# Side-chain swaps in a minibinder against a bacterial YCII-related domain-containing protein

The target was a YCII-related domain-containing protein from bacteria.

Target sequence: MKKFVVMLKDKKAGELTQELLIQHIEHLRKMNDEGKLFICGPFKDNDKAIQIILCESLGEAINLVESDPFVKEGYYATYEVSELLEANEENNWLIDIPQTKDNLT

Starting minibinder sequence: SPAAEAHVAEARRVIEALRRVRDADELSDRLARFVAWVNAGQRAGILPDPETLSELRRTAANVHMEQGAEIERLEAERRRRGQ

The two are predicted to dock like this:
């Protein structure tokens, strides 16, 4: 399983109905029940939100986020999605991966 | 606008090129490049309406998953023949 970071952006203030919110929550619950949601939530600035999706490919992650009613209905007008290369103690903070080596001067 | 049409045309060209990729790592890299291209156009304000953006993203994701499955199938077949 890989982690994909989704940044939901450009919220349309005043366009959140209770029905849309409930549909969004059911989407989140489905992903969570399938083991596909690592963490999510809005930022305190009330303009952006994040979802970290657990799945095997960027294509799967895109399809999951496109299924989100907040995306389908344009409550967040834009989003970006990227694969996270997780740095931690077990992989020595990514010292030996090709991306790190390519970036070193 | 002409700039938006050109940006979309390039995105579609990249999507179709995914169907010819035979390496799983290259396939993933190309989808990531497609996403970067779409994001750059979105930040520049030159991409089309939301429905077109969604269609481009879903099409790319579906082609990527289809071609990824094809690559896996061909690799599994090669392993079977090598036994």
């Amino acid at each position: 399983m890989k982690k994909f970071v989704v940044m939901l952006k450009d919220k349309k203030a005043g366009e959140l109905t209770q029905e849309l919110l409930i549909q969004h929550i059911e989407h989140l619950r489905k992903m969570n029940d399938e083991g596909k949601l690592f963490i999510c939530g809005p930022f305190k600035d009330n303009d952006k939100a994040i979802q970290i999706i657990l799945c095997e490919s960027l294509g799967e992650a895109i399809n999951l986020v496109e299924s989100d009613p907040f995306v389908k209905e344009g409550y967040y007008a834009t989003y970006e999605v990227s694969e996270l290369l997780e740095a931690n103690e077990e992989n020595n903070w990514l010292i030996d991966i090709p991306q790190t080596k390519d970036n070193l001067t | 606008s002409p700039a938006a049409e050109a940006h979309v045309a390039e995105a579609r060209r990249v999507i179709e090129a995914l169907r010819r990729v035979r390496d799983a790592d290259e396939l993933s890299d190309r989808l990531a490049r497609f996403v970067a291209w779409v994001n750059a156009g979105q930040r520049a304000g030159i991409l089309p309406d939301p429905e077109t953006l969604s269609e481009l993203r879903r099409t790319a994701a579906n082609v990527h998953m289809e071609q990824g499955a094809e690559i896996e199938r061909l690799e599994a077949e090669r392993r079977r023949r090598g036994q």

All structures and binding outcomes described here were predicted by computation, and none was measured in an assay.

## Trial 1: glutamate in place of Ser28

Glutamate in place of Ser28, on binder helix 2, was predicted to be neutral for binding. The serine had made no consistent contact with the target. The glutamate hydrogen-bonded to the backbone of target Leu58 but lay near the like-charged target Glu83, so attraction and repulsion may have cancelled. Serine was retained.

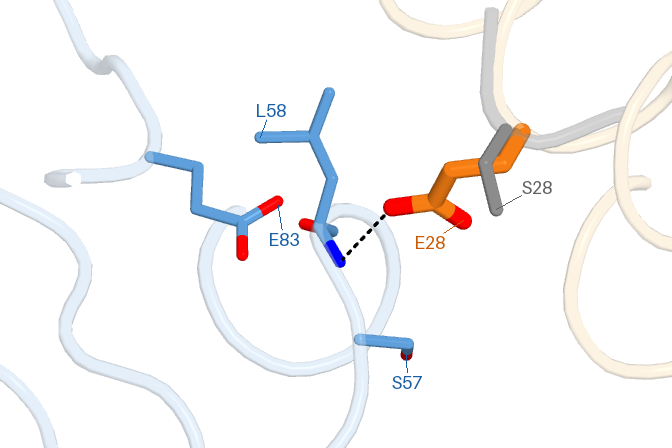
Glutamate (orange) in place of Ser28 (gray), with target Ser57, Leu58 and Glu83 (blue). Dashes in these pictures mark polar contacts in a single prediction; the text follows the consensus of the predictions, so the two can differ.

## Trial 2: isoleucine in place of Ala61

The variant with isoleucine in place of Ala61, set against the best design so far, was a far weaker predicted binder. The alanine, on binder helix 3, had rested against target Gly59 and Ile62. The variant could not be placed reliably on the target, possibly because a branched side chain did not fit so close to the target helix. Alanine stayed.

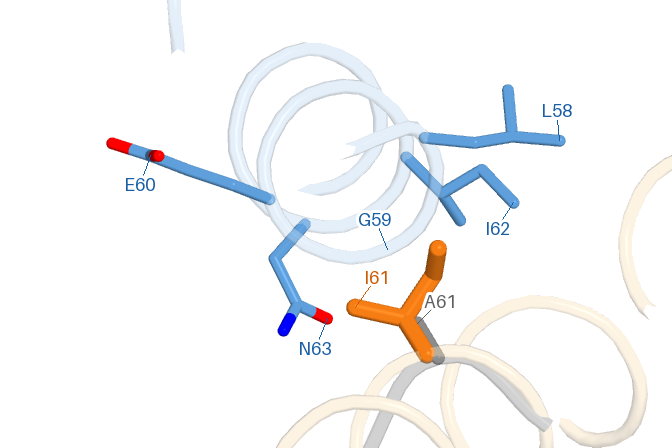
Isoleucine in place of Ala61, laid onto the earlier pose, with target Gly59, Ile62 and their neighbours.

## Trial 3: threonine in place of Arg58

Introduced into binder helix 3, threonine in place of Arg58 improved the predicted affinity and was carried forward. The arginine had packed against target Glu66 and formed a salt bridge with it; the threonine kept only the packing. Elsewhere, binder Asn39 gained a hydrogen bond to the backbone of target Tyr79. A shorter side chain may have let the binder settle more favorably.

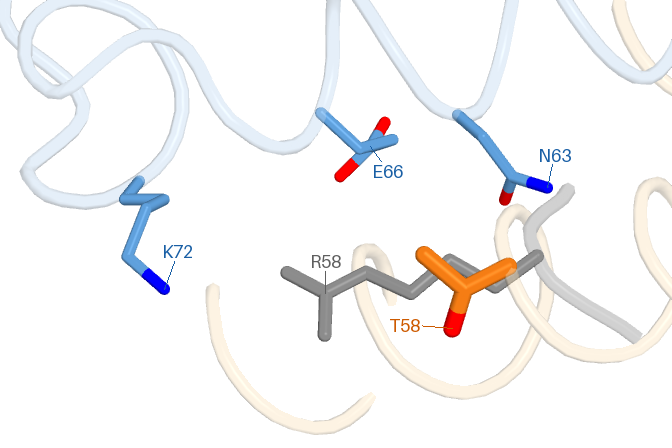
Threonine in place of Arg58, with target Asn63, Glu66 and Lys72.

## Trial 4: serine in place of Thr58

According to the prediction, the variant with serine in place of Thr58 bound about as well as the best design so far. Lacking threonine's methyl group, the serine only grazed target Asn63 and Glu66, while binder Arg57 gained a hydrogen bond to target Tyr79. Close packing at this position thus seemed dispensable. Threonine was retained.

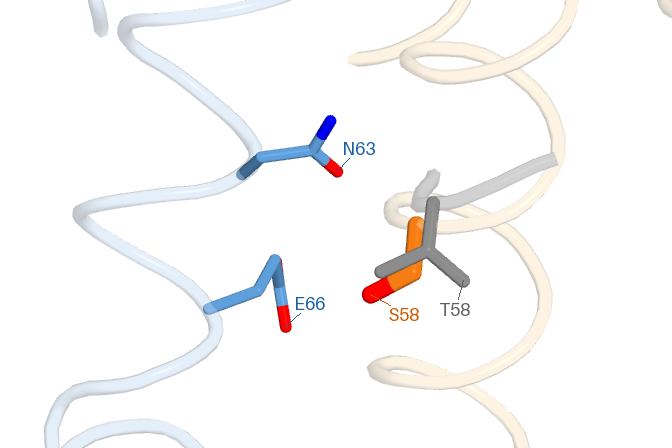
Serine in place of Thr58, with target Asn63 and Glu66.

## Trial 5: proline in place of Arg57

With proline in place of Arg57, predicted affinity was far lower than for the best design so far. The arginine had lain against target Glu66 and Tyr79, forming a salt bridge with the former. The variant yielded no dependable bound arrangement and was dropped. Proline lacks both the charge and a backbone amide hydrogen, and may have distorted binder helix 3.

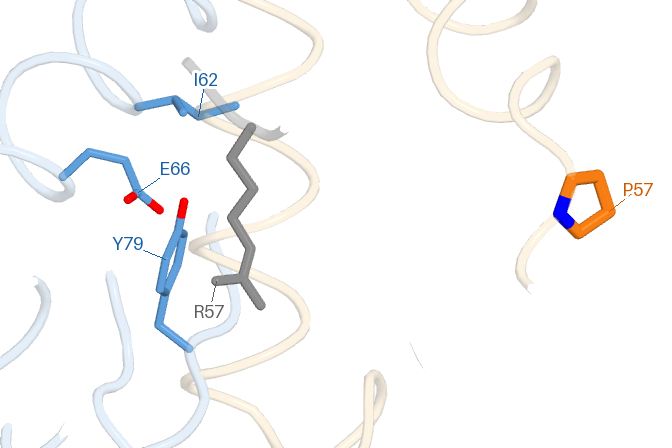
Proline in place of Arg57, laid onto the earlier pose, with target Ile62, Glu66 and Tyr79.

## Trial 6: glutamine in place of Ala36

Glutamine in place of Ala36 was compared with the best design so far, and its predicted binding was judged better. The alanine, on binder helix 2, had no persistent target contact, and the longer, polar glutamine only brushed target Glu80. So light a contact did not explain the gain. The swap was kept.

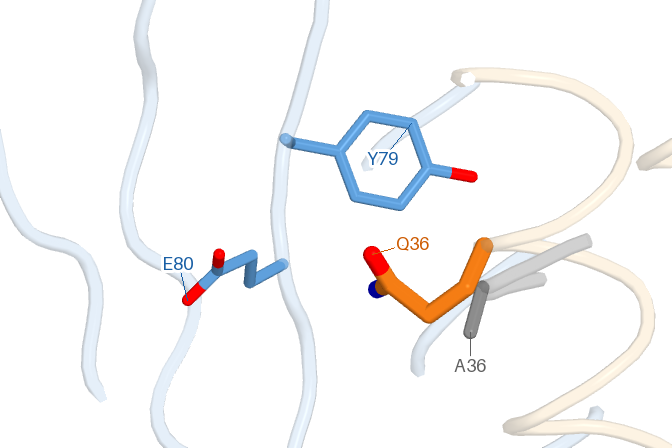
Glutamine in place of Ala36, with target Tyr79 and Glu80.

## Trial 7: histidine in place of Met65

For histidine in place of Met65, on binder helix 3, the computed verdict was a large loss. The methionine had covered target Gly59 and Glu60, whereas the histidine held no stable contact, and binder Hi​s64 also lost its packing against target Leu58. A flexible, nonpolar chain probably followed this surface better than a rigid, polar ring. Methionine stayed.

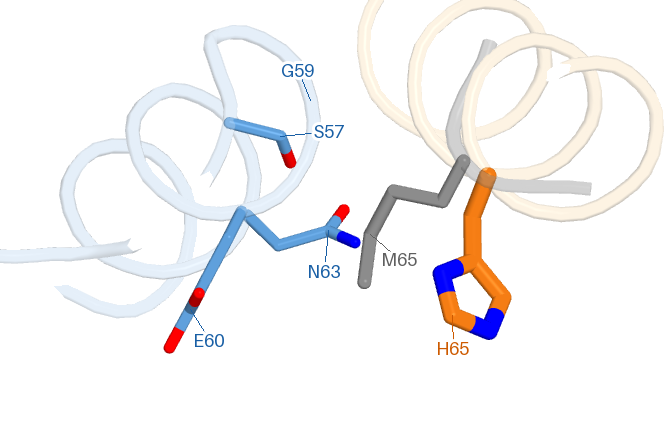
Histidine in place of Met65, with target Ser57, Gly59, Glu60 and Asn63.

## Trial 8: aspartate in place of Ser28

Set against the best design so far, the variant with aspartate in place of Ser28 was a stronger predicted binder and was adopted. The serine had by then been in glancing contact with target Leu58. The aspartate sat near target Glu83, a normally unfavorable pairing of negative charges. The contacts explained neither the gain nor the difference from glutamate, which had been tried in an earlier background.

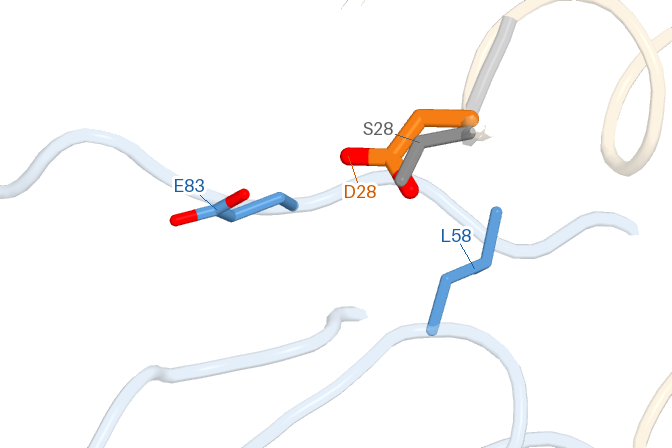
Aspartate in place of Ser28, with target Leu58 and Glu83.

## Trial 9: glutamine in place of Ala32

Placed in binder helix 2, glutamine in place of Ala32 gave improved modelled affinity and was carried forward. The alanine had scarcely reached target Leu58. The glutamine hydrogen-bonded to target Ser82 and the backbone of target Val81, and binder Asp28 gained packing against target Leu58. The long amide side chain, able to donate and accept hydrogen bonds, appeared well matched to this target strand.

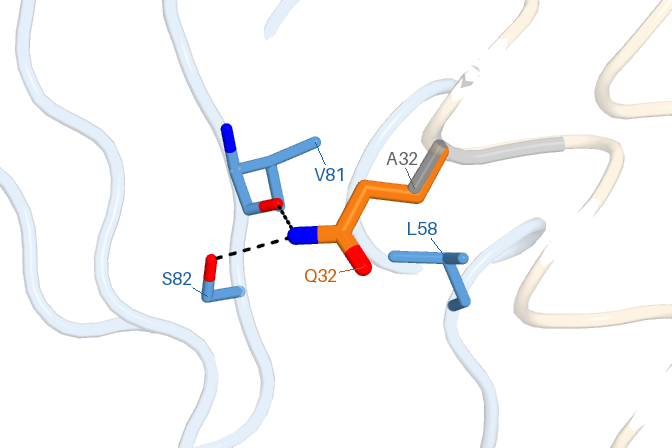
Glutamine in place of Ala32, with target Leu58, Val81 and Ser82.

## Trial 10: tryptophan in place of Leu31

The variant with tryptophan in place of Leu31 was predicted to bind far worse than the best design so far. The leucine, on binder helix 2, had nestled against the hydrophobic target residues Leu58 and Ile62. No trustworthy complex emerged with tryptophan, suggesting that its double ring was too large for the patch. Leucine was retained.

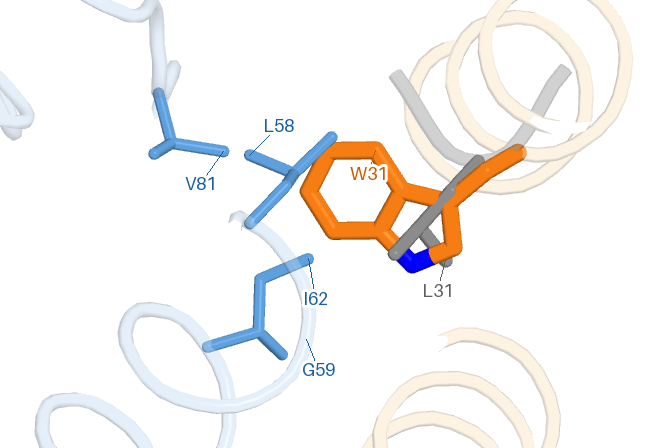
Tryptophan in place of Leu31, laid onto the earlier pose, with target Leu58, Gly59, Ile62 and Val81.

## Trial 11: tyrosine in place of Asn39

With tyrosine in place of Asn39, on binder helix 2, expected affinity was lower than for the best design so far. The asparagine had packed against target Thr78 and hydrogen-bonded to the backbone of target Tyr79. The tyrosine contacted both but lacked that bond, an apparent cost even though binder Gln36 picked up a bond to the same backbone and binder Thr58 gained packing against target Glu66. Asparagine stayed.

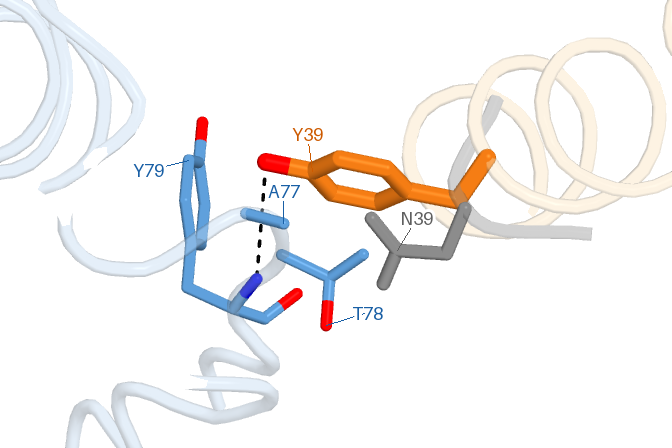
Tyrosine in place of Asn39, with target Ala77, Thr78 and Tyr79.

## Trial 12: phenylalanine in place of Ala61

Phenylalanine in place of Ala61 was assessed against the best design so far, and its modelled binding was far worse. The ring met target Gly59, Glu60 and Asn63, leaving Ile62, and the binder shifted. Despite new packing elsewhere, binder Gln32 and Ser54 lost their hydrogen bonds to target Ser82 and Glu66, respectively, and binder Arg57 came off target Tyr79. As with isoleucine, bulk seemed to prevent a close approach, and alanine was kept.

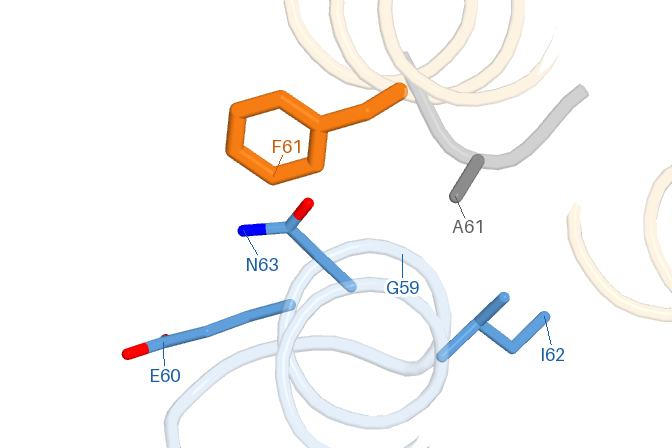
Phenylalanine in place of Ala61, with target Gly59, Glu60, Ile62 and Asn63.

## Trial 13: phenylalanine in place of Leu31

Phenylalanine in place of Leu31 registered a large predicted loss and was discarded. The ring still contacted target Leu58 and Ile62, and binder Gln32 and Thr58 gained packing. However, binder Gln32 lost its hydrogen bond to target Ser82, and binder Val35 its packing against target Tyr79. Together with the tryptophan result, this suggested that aromatic bulk here disturbed the seating of binder helix 2.

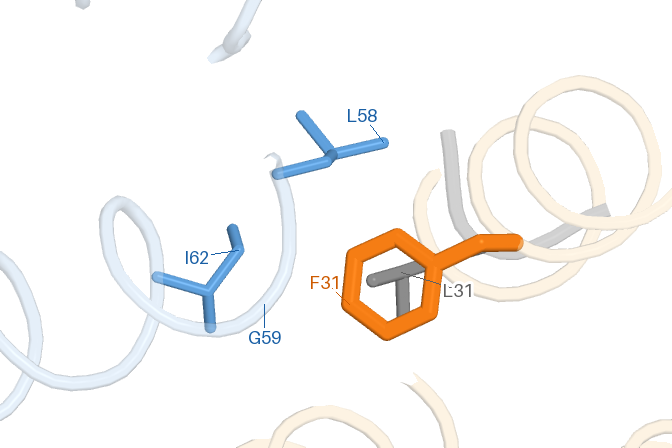
Phenylalanine in place of Leu31, with target Leu58, Gly59 and Ile62.

## Trial 14: glycine in place of Pro50

The variant with glycine in place of Pro50, set against the best design so far, was a roughly equivalent predicted binder. The proline, on binder helix 3, had leaned on target Glu73 and Gly74; the glycine made no lasting contact. Binder Thr58 gained packing against target Glu66, while binder Asp28 lost it against target Leu58. The proline's contacts seemed to contribute little, but it was retained.

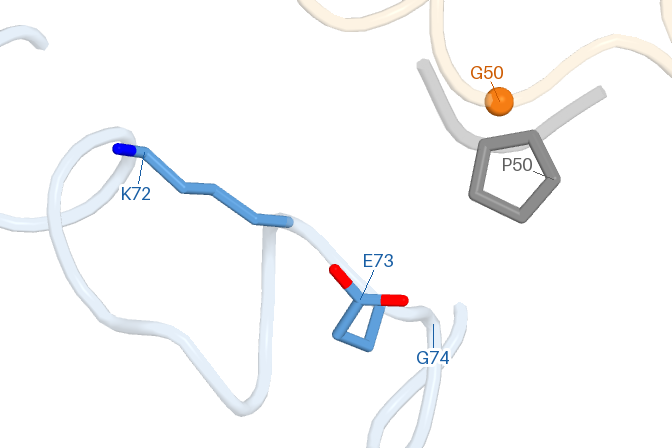
Glycine in place of Pro50, with target Lys72, Glu73 and Gly74.

## Trial 15: lysine in place of Arg57

Introduced into the binder, lysine in place of Arg57 essentially conserved the computed affinity. It kept the packing and salt bridge with target Glu66 but gave up the packing against target Tyr79. Binder Thr58 and Asp28 changed contacts as in the preceding trial. The positive charge appeared to matter more than arginine's particular shape. Arginine stayed.

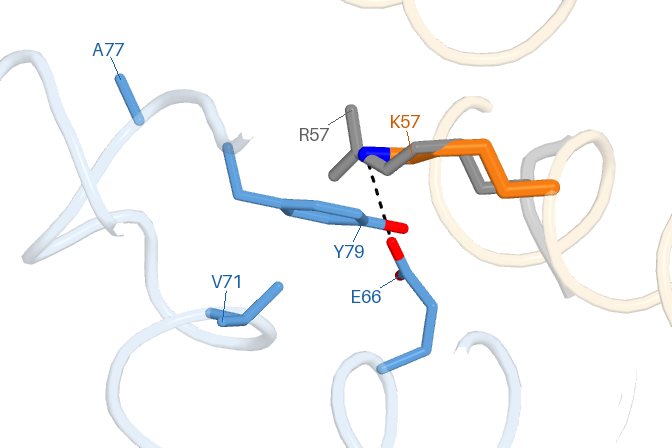
Lysine in place of Arg57, with target Glu66, Val71, Ala77 and Tyr79.

## Trial 16: tyrosine in place of Gln42

According to the prediction, the variant with tyrosine in place of Gln42 bound better than the best design so far, which it replaced. The glutamine, on binder helix 2, had touched target Ala77 and hydrogen-bonded to its backbone. The tyrosine spread across target Asp10, Ala77 and Thr78, while binder Arg57 gained a bond to the Ala77 backbone. The broad ring probably helped by covering more surface.

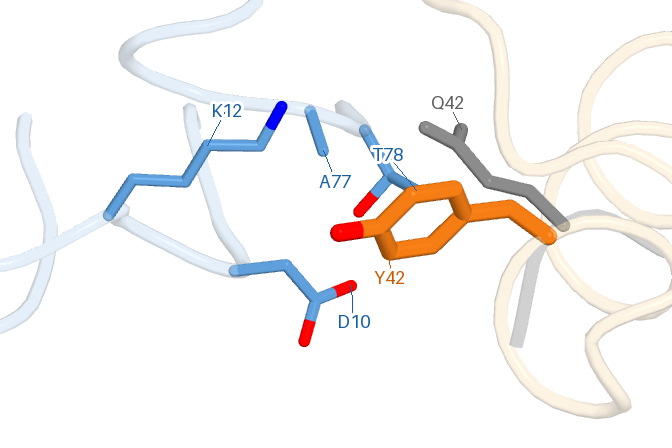
Tyrosine in place of Gln42, with target Asp10, Lys12, Ala77 and Thr78.

## Trial 17: tyrosine in place of Arg57

With tyrosine in place of Arg57, predicted affinity fell below that of the best design so far. The ring preserved the packing against target Glu66 and Tyr79, but the salt bridge and the hydrogen bond to the target Ala77 backbone disappeared. Binder Val35 also lost its packing against target Tyr79. Since lysine had been tolerated, the missing charge was a likely cause. Arginine was retained.

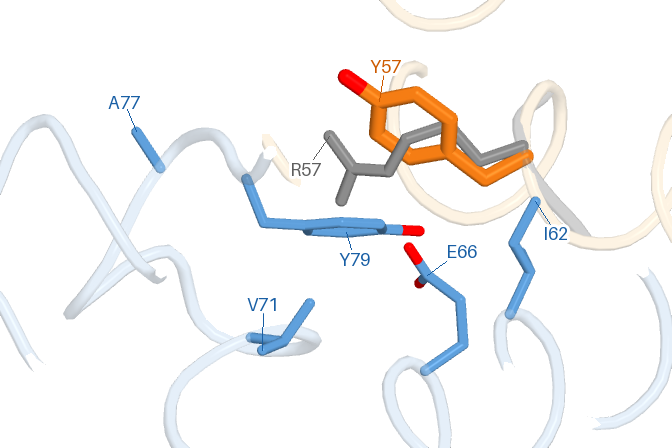
Tyrosine in place of Arg57, with target Ile62, Glu66, Val71, Ala77 and Tyr79.

## The final design and the target's preferences

The best design overall came from trial 16 and ranked far above the start in predicted binding. It carried aspartate in place of Ser28, glutamine in place of both Ala32 and Ala36, tyrosine in place of Gln42, and threonine in place of Arg58.

Final sequence: SPAAEAHVAEARRVIEALRRVRDADELDDRLQRFVQWVNAGYRAGILPDPETLSELRTTAANVHMEQGAEIERLEAERRRRGQ

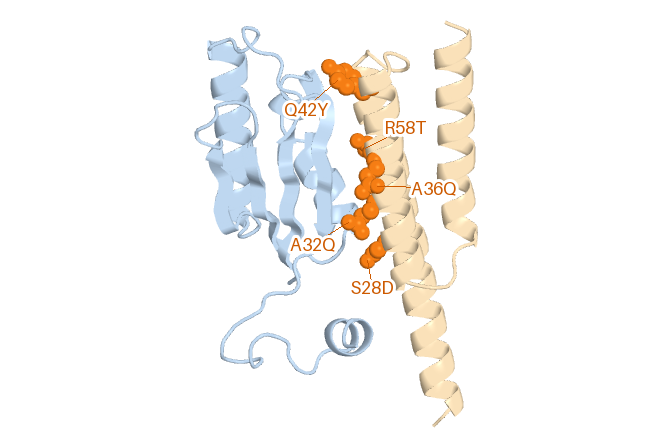
The final complex, with the target in pale blue, the binder in pale orange and side chains differing from the start as orange spheres.

Against the target helix bearing Leu58, Gly59 and Ile62, the predictions favored closely fitted nonpolar side chains: leucine at binder position 31, a small alanine at 61 and a flexible methionine at 65. Along the target strand from Ala77 to Ser82, they favored amides that hydrogen-bonded to the backbone, at binder positions 32 and 39, and a broad tyrosine at 42. Near target Glu66, they favored a positive charge at binder position 57 and a short polar residue at 58. Binder Asp28 and Gln36 were also preferred, for unclear reasons.

The swaps to avoid, by these predictions, were aromatic rings at binder position 31, bulk at 61, histidine at 65 and proline at 57, followed by tyrosine at 39 or 57, where it displaced a hydrogen bond or salt bridge.